Interviewer: The target is the bacterial iron-sulfur cluster repair protein YtfE: MTPCDLDTSVPDWIIDHPQTLAVFEALGIDCSCGGKSLGYACRVRGLDAEAVLAKLRQCLSDHEPI

The starting antibody Fv, numbered sequentially along each chain, is: VH: QITLKESGPTLVKPTQTLTLTCTVSGFSLTDDSVNWIRQPPGKALEWLGVITKDGDTYYNAAFMSRLTITKDNSKNQVVLTMNNMDPVDTATYYCARPITTYTSYFIDYWGQGTLVTVSS VL: DIQMTQSPSSLSASVGDRVTITCKASQDILDFLAWYQQKPGKAPKLLIYDASNRFTGVPDRFSGSGYGTDFTFTISSLQPEDIATYFCQQAIANPKTFGQGTKLEIK

Predicted starting complex, target first:
């Protein structure tokens, strides 16, 4: 299984990791936009894709058992 | 121990091209990105751009037409080239590396900076 | 670009005083906010990351708070070595942008 990354769609991020929805909502990333990748969604909004990815992965670590 | 050091000319004439070299030690350019940031005298810091570990570059749109960042991983060098310098480009130029942890994307390692004066 | 507006531009305080500096972002940046200390002729030094986390080796008199657009940096008891200019920085969007700085002096 490939972990979620910049090529993963925003809807798939949310489906696989529902806790990430709050991050997308705060950043104004519309999860209904036709399956566009996280990287694409960041680029069109001027967001630093690596910073957003780092935040999302932190969100996963905070909520998932080790 | 991680260090970054800027080197290059300190005086440049208007219209000339500035070339600055950042020499890094204590980490590999294949593991971390390097940012270029400048500070005009008495003014706020301005982010110029970044070269990632994979060699991808991202530039501040305000400078993109005249700015190039390259690197040589084997020499531990990152090079900033800025064309068509103007007196308003007078600033201290820094190369800098971000914190590499998953939890933060902020800069904790800065070079000492080099003042570049653009004057006739 | 995301504008970062600091207040005040300068302030003068006595040793032992509580000092507060604010930073406002032109749009929501979550907790992607850092505070730096810069002494004359030196590069900036990271103090606070992710709005509220002290970086390694930073004294506990330095603290930060905020989320979204409004952020506060506090020195709980000012020391003579704290004379510097302090900047906020957002890291959520490119270009990365910095506040104009707050120059802190000891009265």
């Amino acid at each position: 299984m490939t972990p979620c990354d910049l090529d993963t769609s925003v809807p798939d991020w949310i489906i696989d990791h529902p806790q990430t929805l709050a991050v997308f909502e705060a950043l104004g990333i519309d999860c209904s936009c036709g399956g566009k990748s996280l990287g694409y969604a960041c680029r069109v909004r001027g967001l630093d894709a690596e910073a957003v990815l780092a935040k999302l992965r932190q969100c996963l670590s905070d909520h998932e058992p080790i | 121990q991680i260090t970054l050091k800027e080197s290059g000319p300190t005086l440049v004439k208007p219209t000339q091209t500035l070339t600055l070299t950042c020499t890094v030690s204590g980490f590999s350019l294949t593991d971390d990105s390097v940012n270029w940031i400048r500070q005009p005298p008495g003014k706020a810091l301005e982010w110029l751009g970044v070269i990632t570990k994979d060699g991808d570059t991202y530039y501040n749109a305000a400078f993109m037409s005249r700015l190039t960042i390259t690197k040589d991983n084997s020499k531990n060098q990152v090079v900033l080239t800025m064309n068509n310098m103007d007196p308003v480009d007078t600033a201290t130029y820094y190369c800098a590396r971000p914190i590499t942890t998953y939890t933060s994307y902020f800069i904790d390692y800065w070079g000492q900076g080099t003042l570049v004066t653009v004057s006739s | 670009d995301i504008q970062m507006t600091q207040s005040p531009s300068s302030l003068s305080a006595s040793v032992g005083d509580r000092v507060t500096i604010t930073c406002k972002a032109s749009q929501d940046i979550l907790d992607f906010l850092a505070w730096y200390q810069q002494k004359p002729g030196k590069a900036p030094k990271l103090l606070i990351y992710d709005a509220s986390n002290r970086f390694t080796g930073v004294p506990d008199r330095f603290s930060g708070s905020g989320y979204g657009t409004d952020f506060t940096f506090t020195i709980s008891s000012l020391q003579p070595e704290d004379i510097a200019t302090y900047f906020c920085q957002q890291a959520i969007a490119n270009p990365k942008t910095f506040g104009q700085g707050t120059k802190l002096e000891i009265k």

Designer: All structures and binding effects here are a model's predictions, not measurements.

Interviewer: What happens with VH Y105F and VL L30N together?

Designer: VH Y105 rests on target A51, and VL L30 on target A26 and L27. The variant ranks about level, so the start remains the incumbent, our best so far. Phenylalanine keeps the A51 contact, while asparagine hydrogen-bonds to the A26 backbone, perhaps offsetting the lost packing.

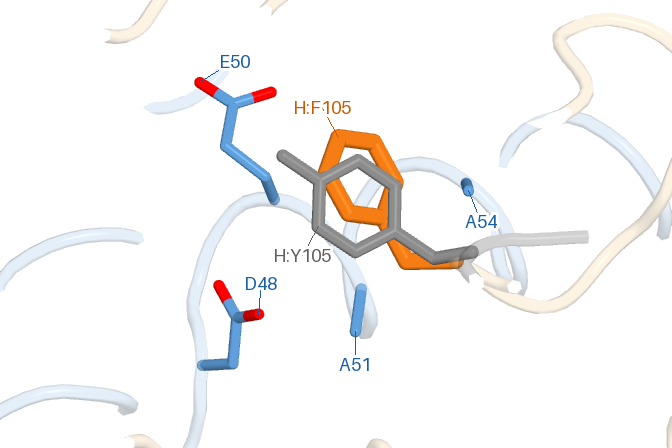
VH Y105F, with the old side chain gray, the new one orange, and target D48, E50, A51 and A54 blue. In every panel, a dashed line is a polar contact in that particular model; some don't hold up in repeat predictions, and the text doesn't count them.

Interviewer: And VL D50T?

Designer: The aspartate only grazes target Q58, and replacing it makes no appreciable difference. Threonine finds no steady partner, while VL L30 trades target A26 for K55. There is probably little to lose in this pose.

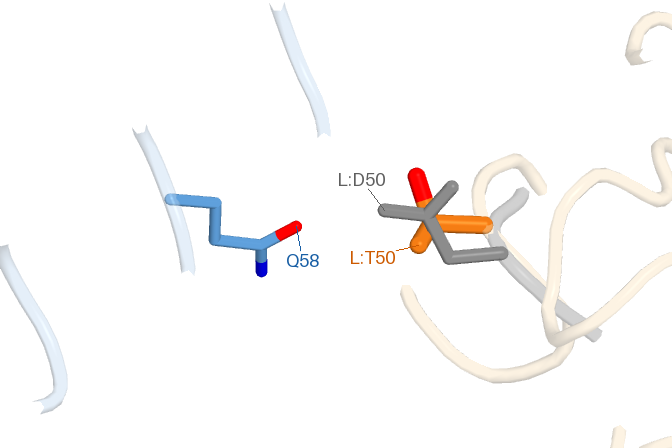
VL D50T beside target Q58.

Interviewer: What about VH Y105N with VL I92A?

Designer: The tyrosine covers target A51; the isoleucine lies against target L27 and shares a backbone hydrogen bond with D48. This pair ranks lower. No reliable pose emerges, so lost hydrophobic contact is only a guess, and neither change can be singled out.

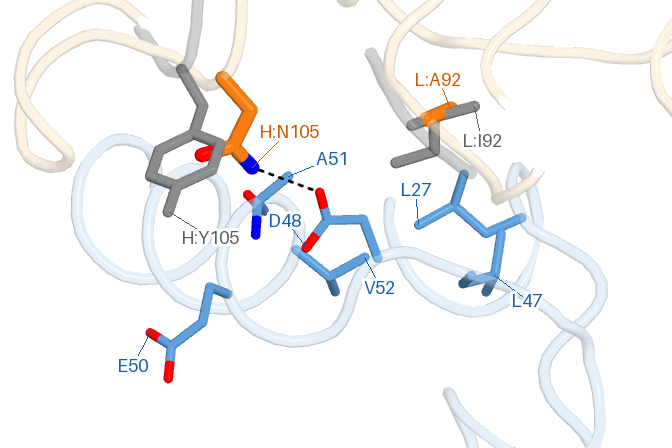
VL I92A and VH Y105N near target L27, L47, D48 and A51.

Interviewer: How does VL A93S fare?

Designer: The alanine touches target L47. Predicted affinity holds steady, and the incumbent stays. Serine only brushes target G46, L47 and D48, suggesting that the alanine's packing contributes little.

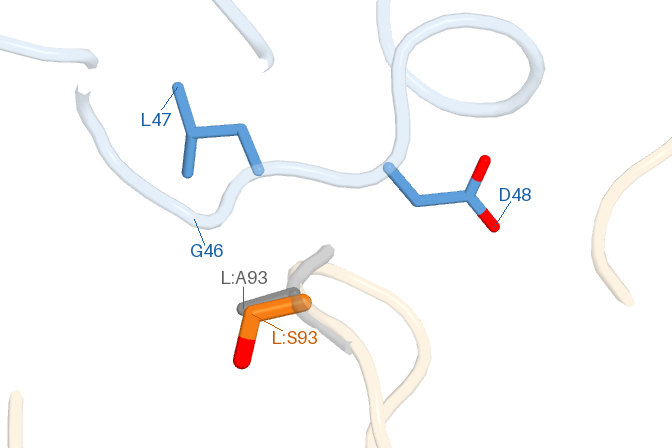
VL A93S beside target G46, L47 and D48.

Interviewer: And VH Y105S alone?

Designer: That removes the ring from target A51, yet the ranking hardly moves. Serine scarcely reaches target D48 and A51, so the ring appears dispensable.

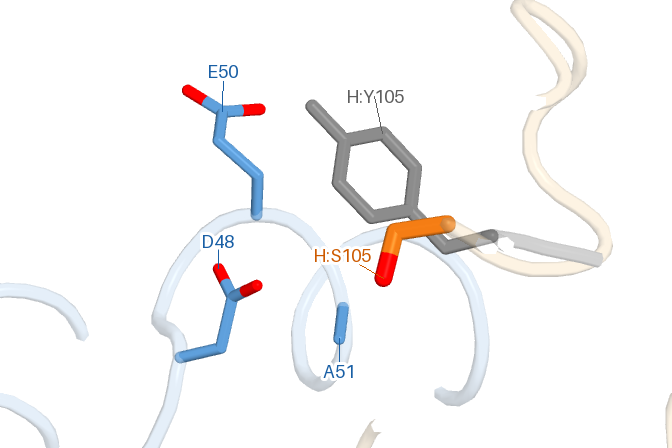
VH Y105S near target D48, E50 and A51.

Interviewer: What does VL K96Y do?

Designer: The lysine, in CDR-L3, forms a salt bridge with D48 in a target loop. Replacing it brings a large predicted loss. The resulting pose is uncertain, but a neutral ring presumably cannot substitute for that charge pairing.

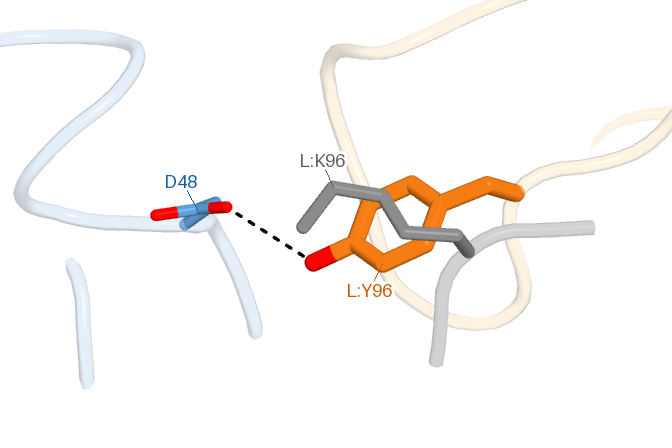
VL K96Y beside target D48.

Interviewer: What about VL I92N?

Designer: This isoleucine meets target L27 with its side chain and D48 with its backbone. The variant ranks far lower and has no dependable pose. Asparagine is similar in size but polar, probably a poor match for the target's leucine.

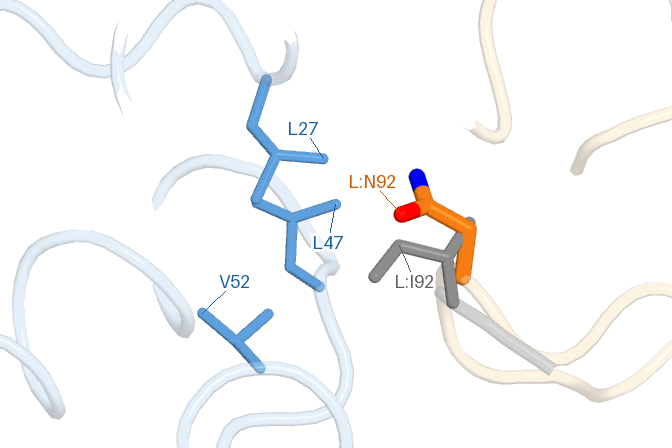
VL I92N laid onto the earlier design's pose, with target L27, L47 and V52.

Interviewer: And VL F32M with VL I92M?

Designer: The phenylalanine, in CDR-L1, sits against A51 and K55 on a target helix, and the isoleucine has the contacts just described. Together the changes give a predicted gain and become the incumbent. Both methionines preserve those contacts, and VL M92 also reaches target L47. Elsewhere, VH K53 gains a salt bridge to target E50, and VH Y58 meets target R43. Flexible hydrophobic chains may settle better here, though neither change earns the credit alone.

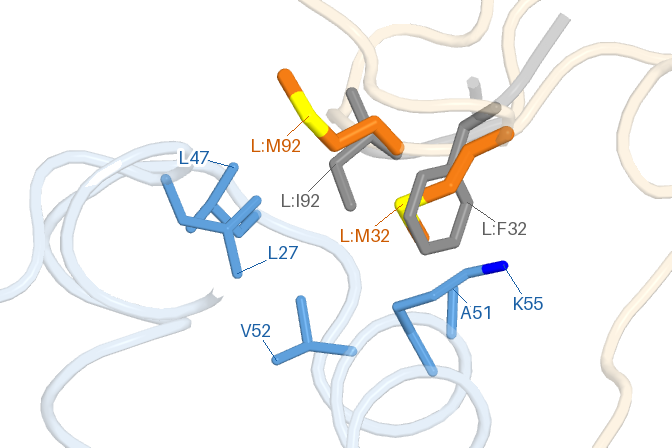
VL I92M and VL F32M with target L27, L47, A51 and K55.

Interviewer: From there, what does VL N94W do?

Designer: The asparagine bonds backbone to backbone with target G46. Tryptophan is expected to enhance affinity and is carried forward. It retains that bond and lies against target D48, plausibly covering more of the loop with its broad ring. VH T103 gains a backbone hydrogen bond to target Q58, while VH Y58 loses its packing against target R43.

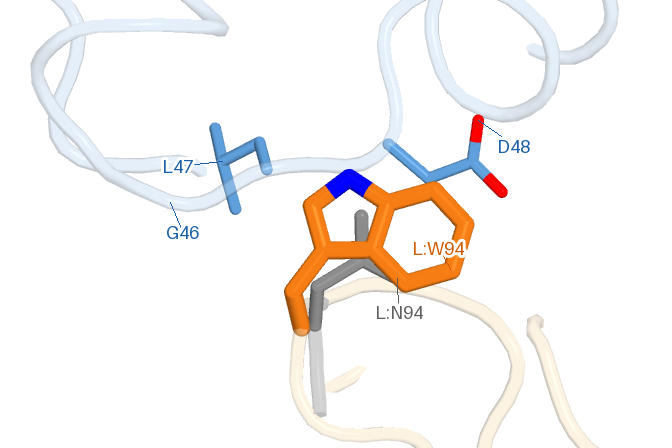
VL N94W beside target G46, L47 and D48.

Interviewer: How about VL A91N?

Designer: The alanine makes only glancing contact with target D48 and A51. This variant ranks higher and takes over as incumbent. Asparagine touches the same residues just as lightly, so the contacts do not explain why.

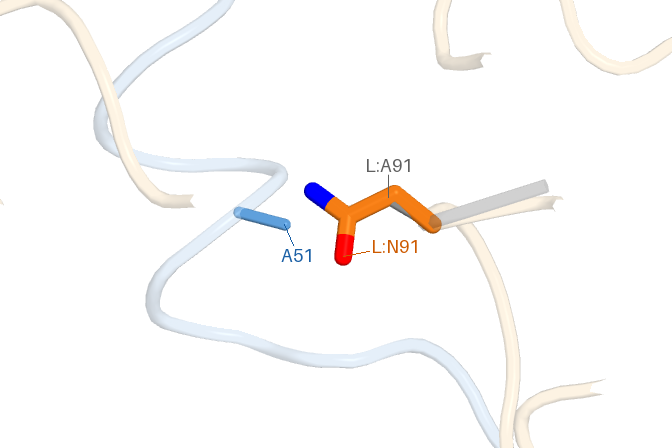
VL A91N near target A51.

Interviewer: What does VL K96Y do in this background?

Designer: Here the lysine both presses against target D48 and pairs with its charge. Again the predicted loss is large. Tyrosine packs there and offers a hydrogen bond, apparently no replacement for the salt bridge. In CDR-H3, VH I99, T101 and Y102 also lose contacts with E64 and I66 in the target's tail.

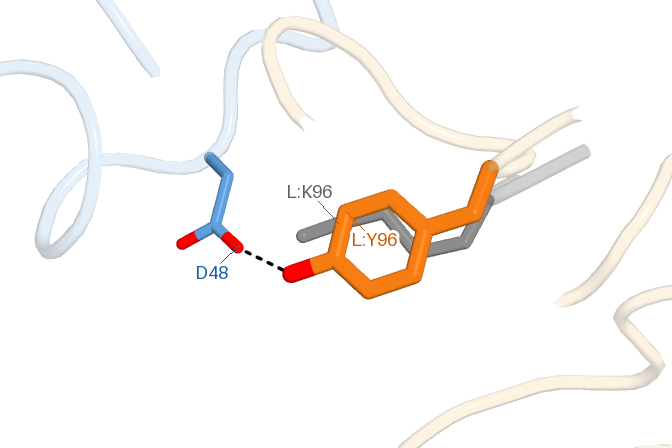
VL K96Y with target D48.

Interviewer: And VL T56L?

Designer: This CDR-L2 threonine hydrogen-bonds to the backbone of target I66 through both its backbone and its side chain. The result is roughly a tie, leaving the incumbent in place. Leucine keeps only the backbone bond, and VH S104 and VL Y49 shed some tail contacts, so the hydroxyl seems optional.

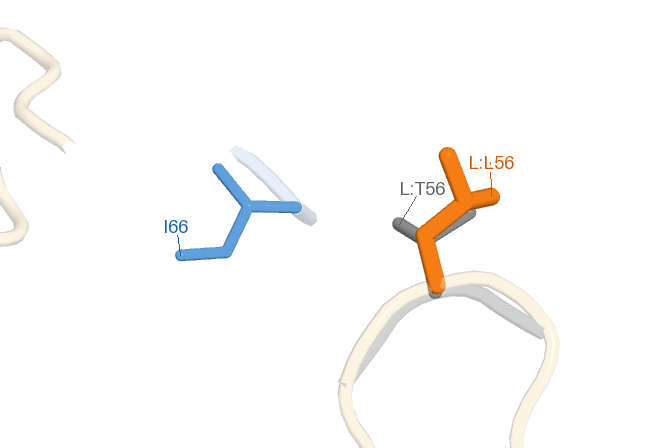
VL T56L beside target I66.

Interviewer: What about VL M32Q?

Designer: The methionine rests on target A51 and K55. Glutamine is expected to reduce affinity sharply. It barely reaches either residue, and although VL L30 and D31 now lean on target K55, CDR-H3 loses contacts with target E64 and I66. Since the two side chains are similar in length, polarity is the likely problem.

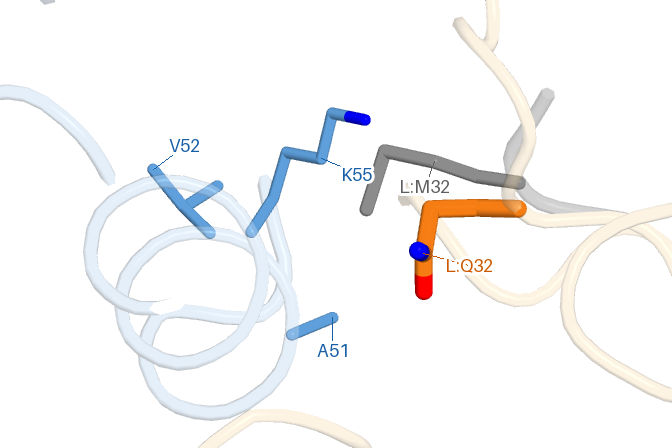
VL M32Q near target A51, V52 and K55.

Interviewer: How does VH Y58F compare?

Designer: This CDR-H2 tyrosine just skims target R43. The ranking is essentially unchanged, and the incumbent stands. Phenylalanine has no stable contact, which suggests a peripheral position. VH T101 and Y102 let go of target E64 without evident cost.

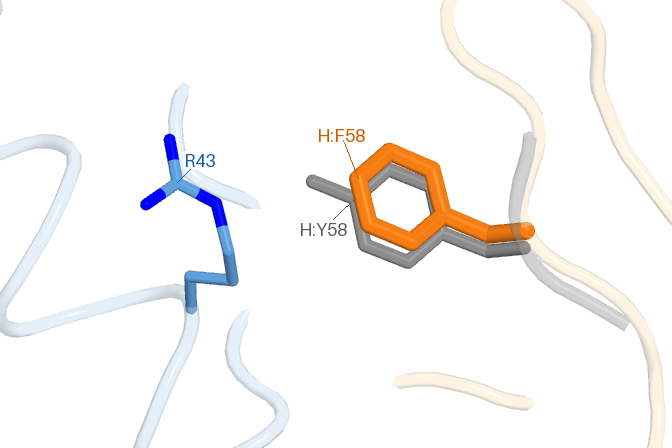
VH Y58F near target R43.

Interviewer: And VH Y105S with VL M32F?

Designer: The tyrosine now lies against target E50 and A51, the methionine against A51 and K55. There is no clear predicted gain or loss, so neither change is kept. Serine makes only faint contacts, whereas phenylalanine touches target L27, A51, V52 and K55. VH S104 loses its hydrogen bonds to the tail. Either hydrophobic residue seems acceptable at VL 32, though the two changes could offset each other.

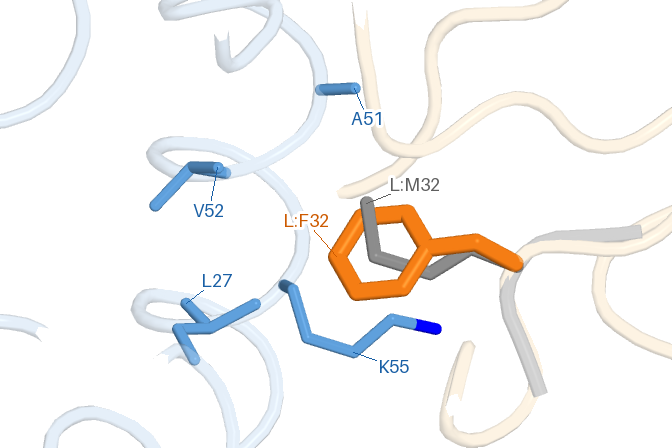
VL M32F with target L27, A51, V52 and K55.

Interviewer: What about VH P98R with VL W94N?

Designer: The proline has no steady partner; the tryptophan bonds to target G46 and covers D48. This variant ranks lower. Arginine forms a salt bridge with target D48, while asparagine keeps the backbone bond but not the packing. VL A93 gains contact with target L47, and CDR-H3 loses some tail contacts. Removing tryptophan is a plausible cause, given its earlier predicted gain, but replacing a rigid proline may matter too.

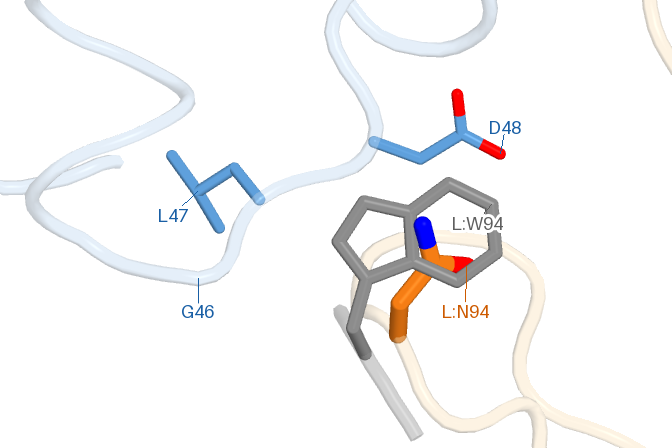
VL W94N beside target G46, L47 and D48.

Interviewer: And VL M92I with VL A93S?

Designer: The methionine touches target L27 and L47 and bonds to the D48 backbone; the alanine only brushes target G46 through D48. The pair ranks alongside the incumbent and is not adopted. Isoleucine keeps the methionine's contacts and serine meets target L47, although a few tail contacts disappear. Hydrophobic character at VL 92 probably matters more than exact shape.

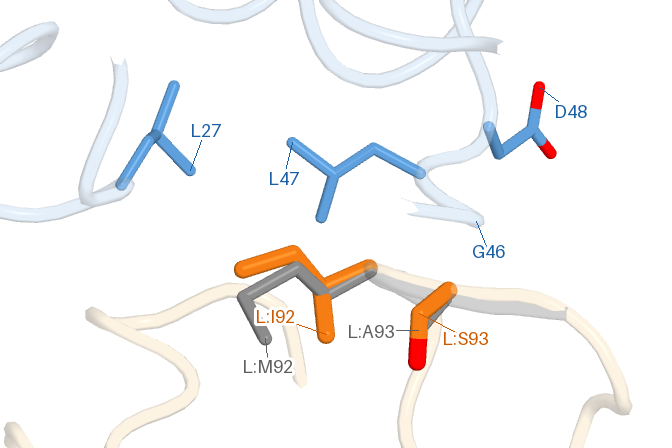
VL M92I and VL A93S with target L27, G46, L47 and D48.

Interviewer: Which design ranks highest overall?

Designer: The one carrying VL F32M, A91N, I92M and N94W. It ranks far above the start, with a confidently predicted interface: VH: QITLKESGPTLVKPTQTLTLTCTVSGFSLTDDSVNWIRQPPGKALEWLGVITKDGDTYYNAAFMSRLTITKDNSKNQVVLTMNNMDPVDTATYYCARPITTYTSYFIDYWGQGTLVTVSS VL: DIQMTQSPSSLSASVGDRVTITCKASQDILDMLAWYQQKPGKAPKLLIYDASNRFTGVPDRFSGSGYGTDFTFTISSLQPEDIATYFCQQNMAWPKTFGQGTKLEIK

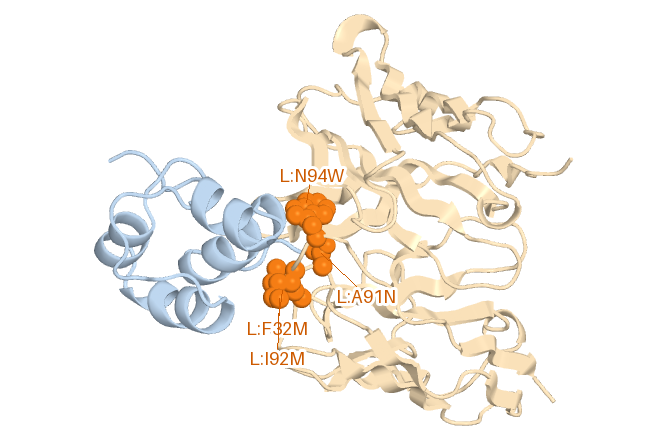
The final complex, with the target pale blue, the binder pale orange, and side chains that differ from the start as orange spheres.

Interviewer: So what does this target want from a binder?

Designer: The predictions favor a positive charge at VL 96, facing target D48, and hydrophobic side chains nearby: methionine or isoleucine at VL 92 against target L27 and L47, and methionine or phenylalanine at VL 32 against target A51 and K55. They also favor tryptophan at VL 94 along the target's G46 to D48 loop and, for unclear reasons, asparagine at VL 91.

CDR-H3 and CDR-L2 hold the target's tail in the model, but several of those contacts can go with little predicted effect, and VH 58, VH 105, VL 56 and VL 93 each tolerate a substitution. The changes to avoid are polar amides at VL 32 or VL 92 and giving up the VL K96 salt bridge, even for a hydrogen bond.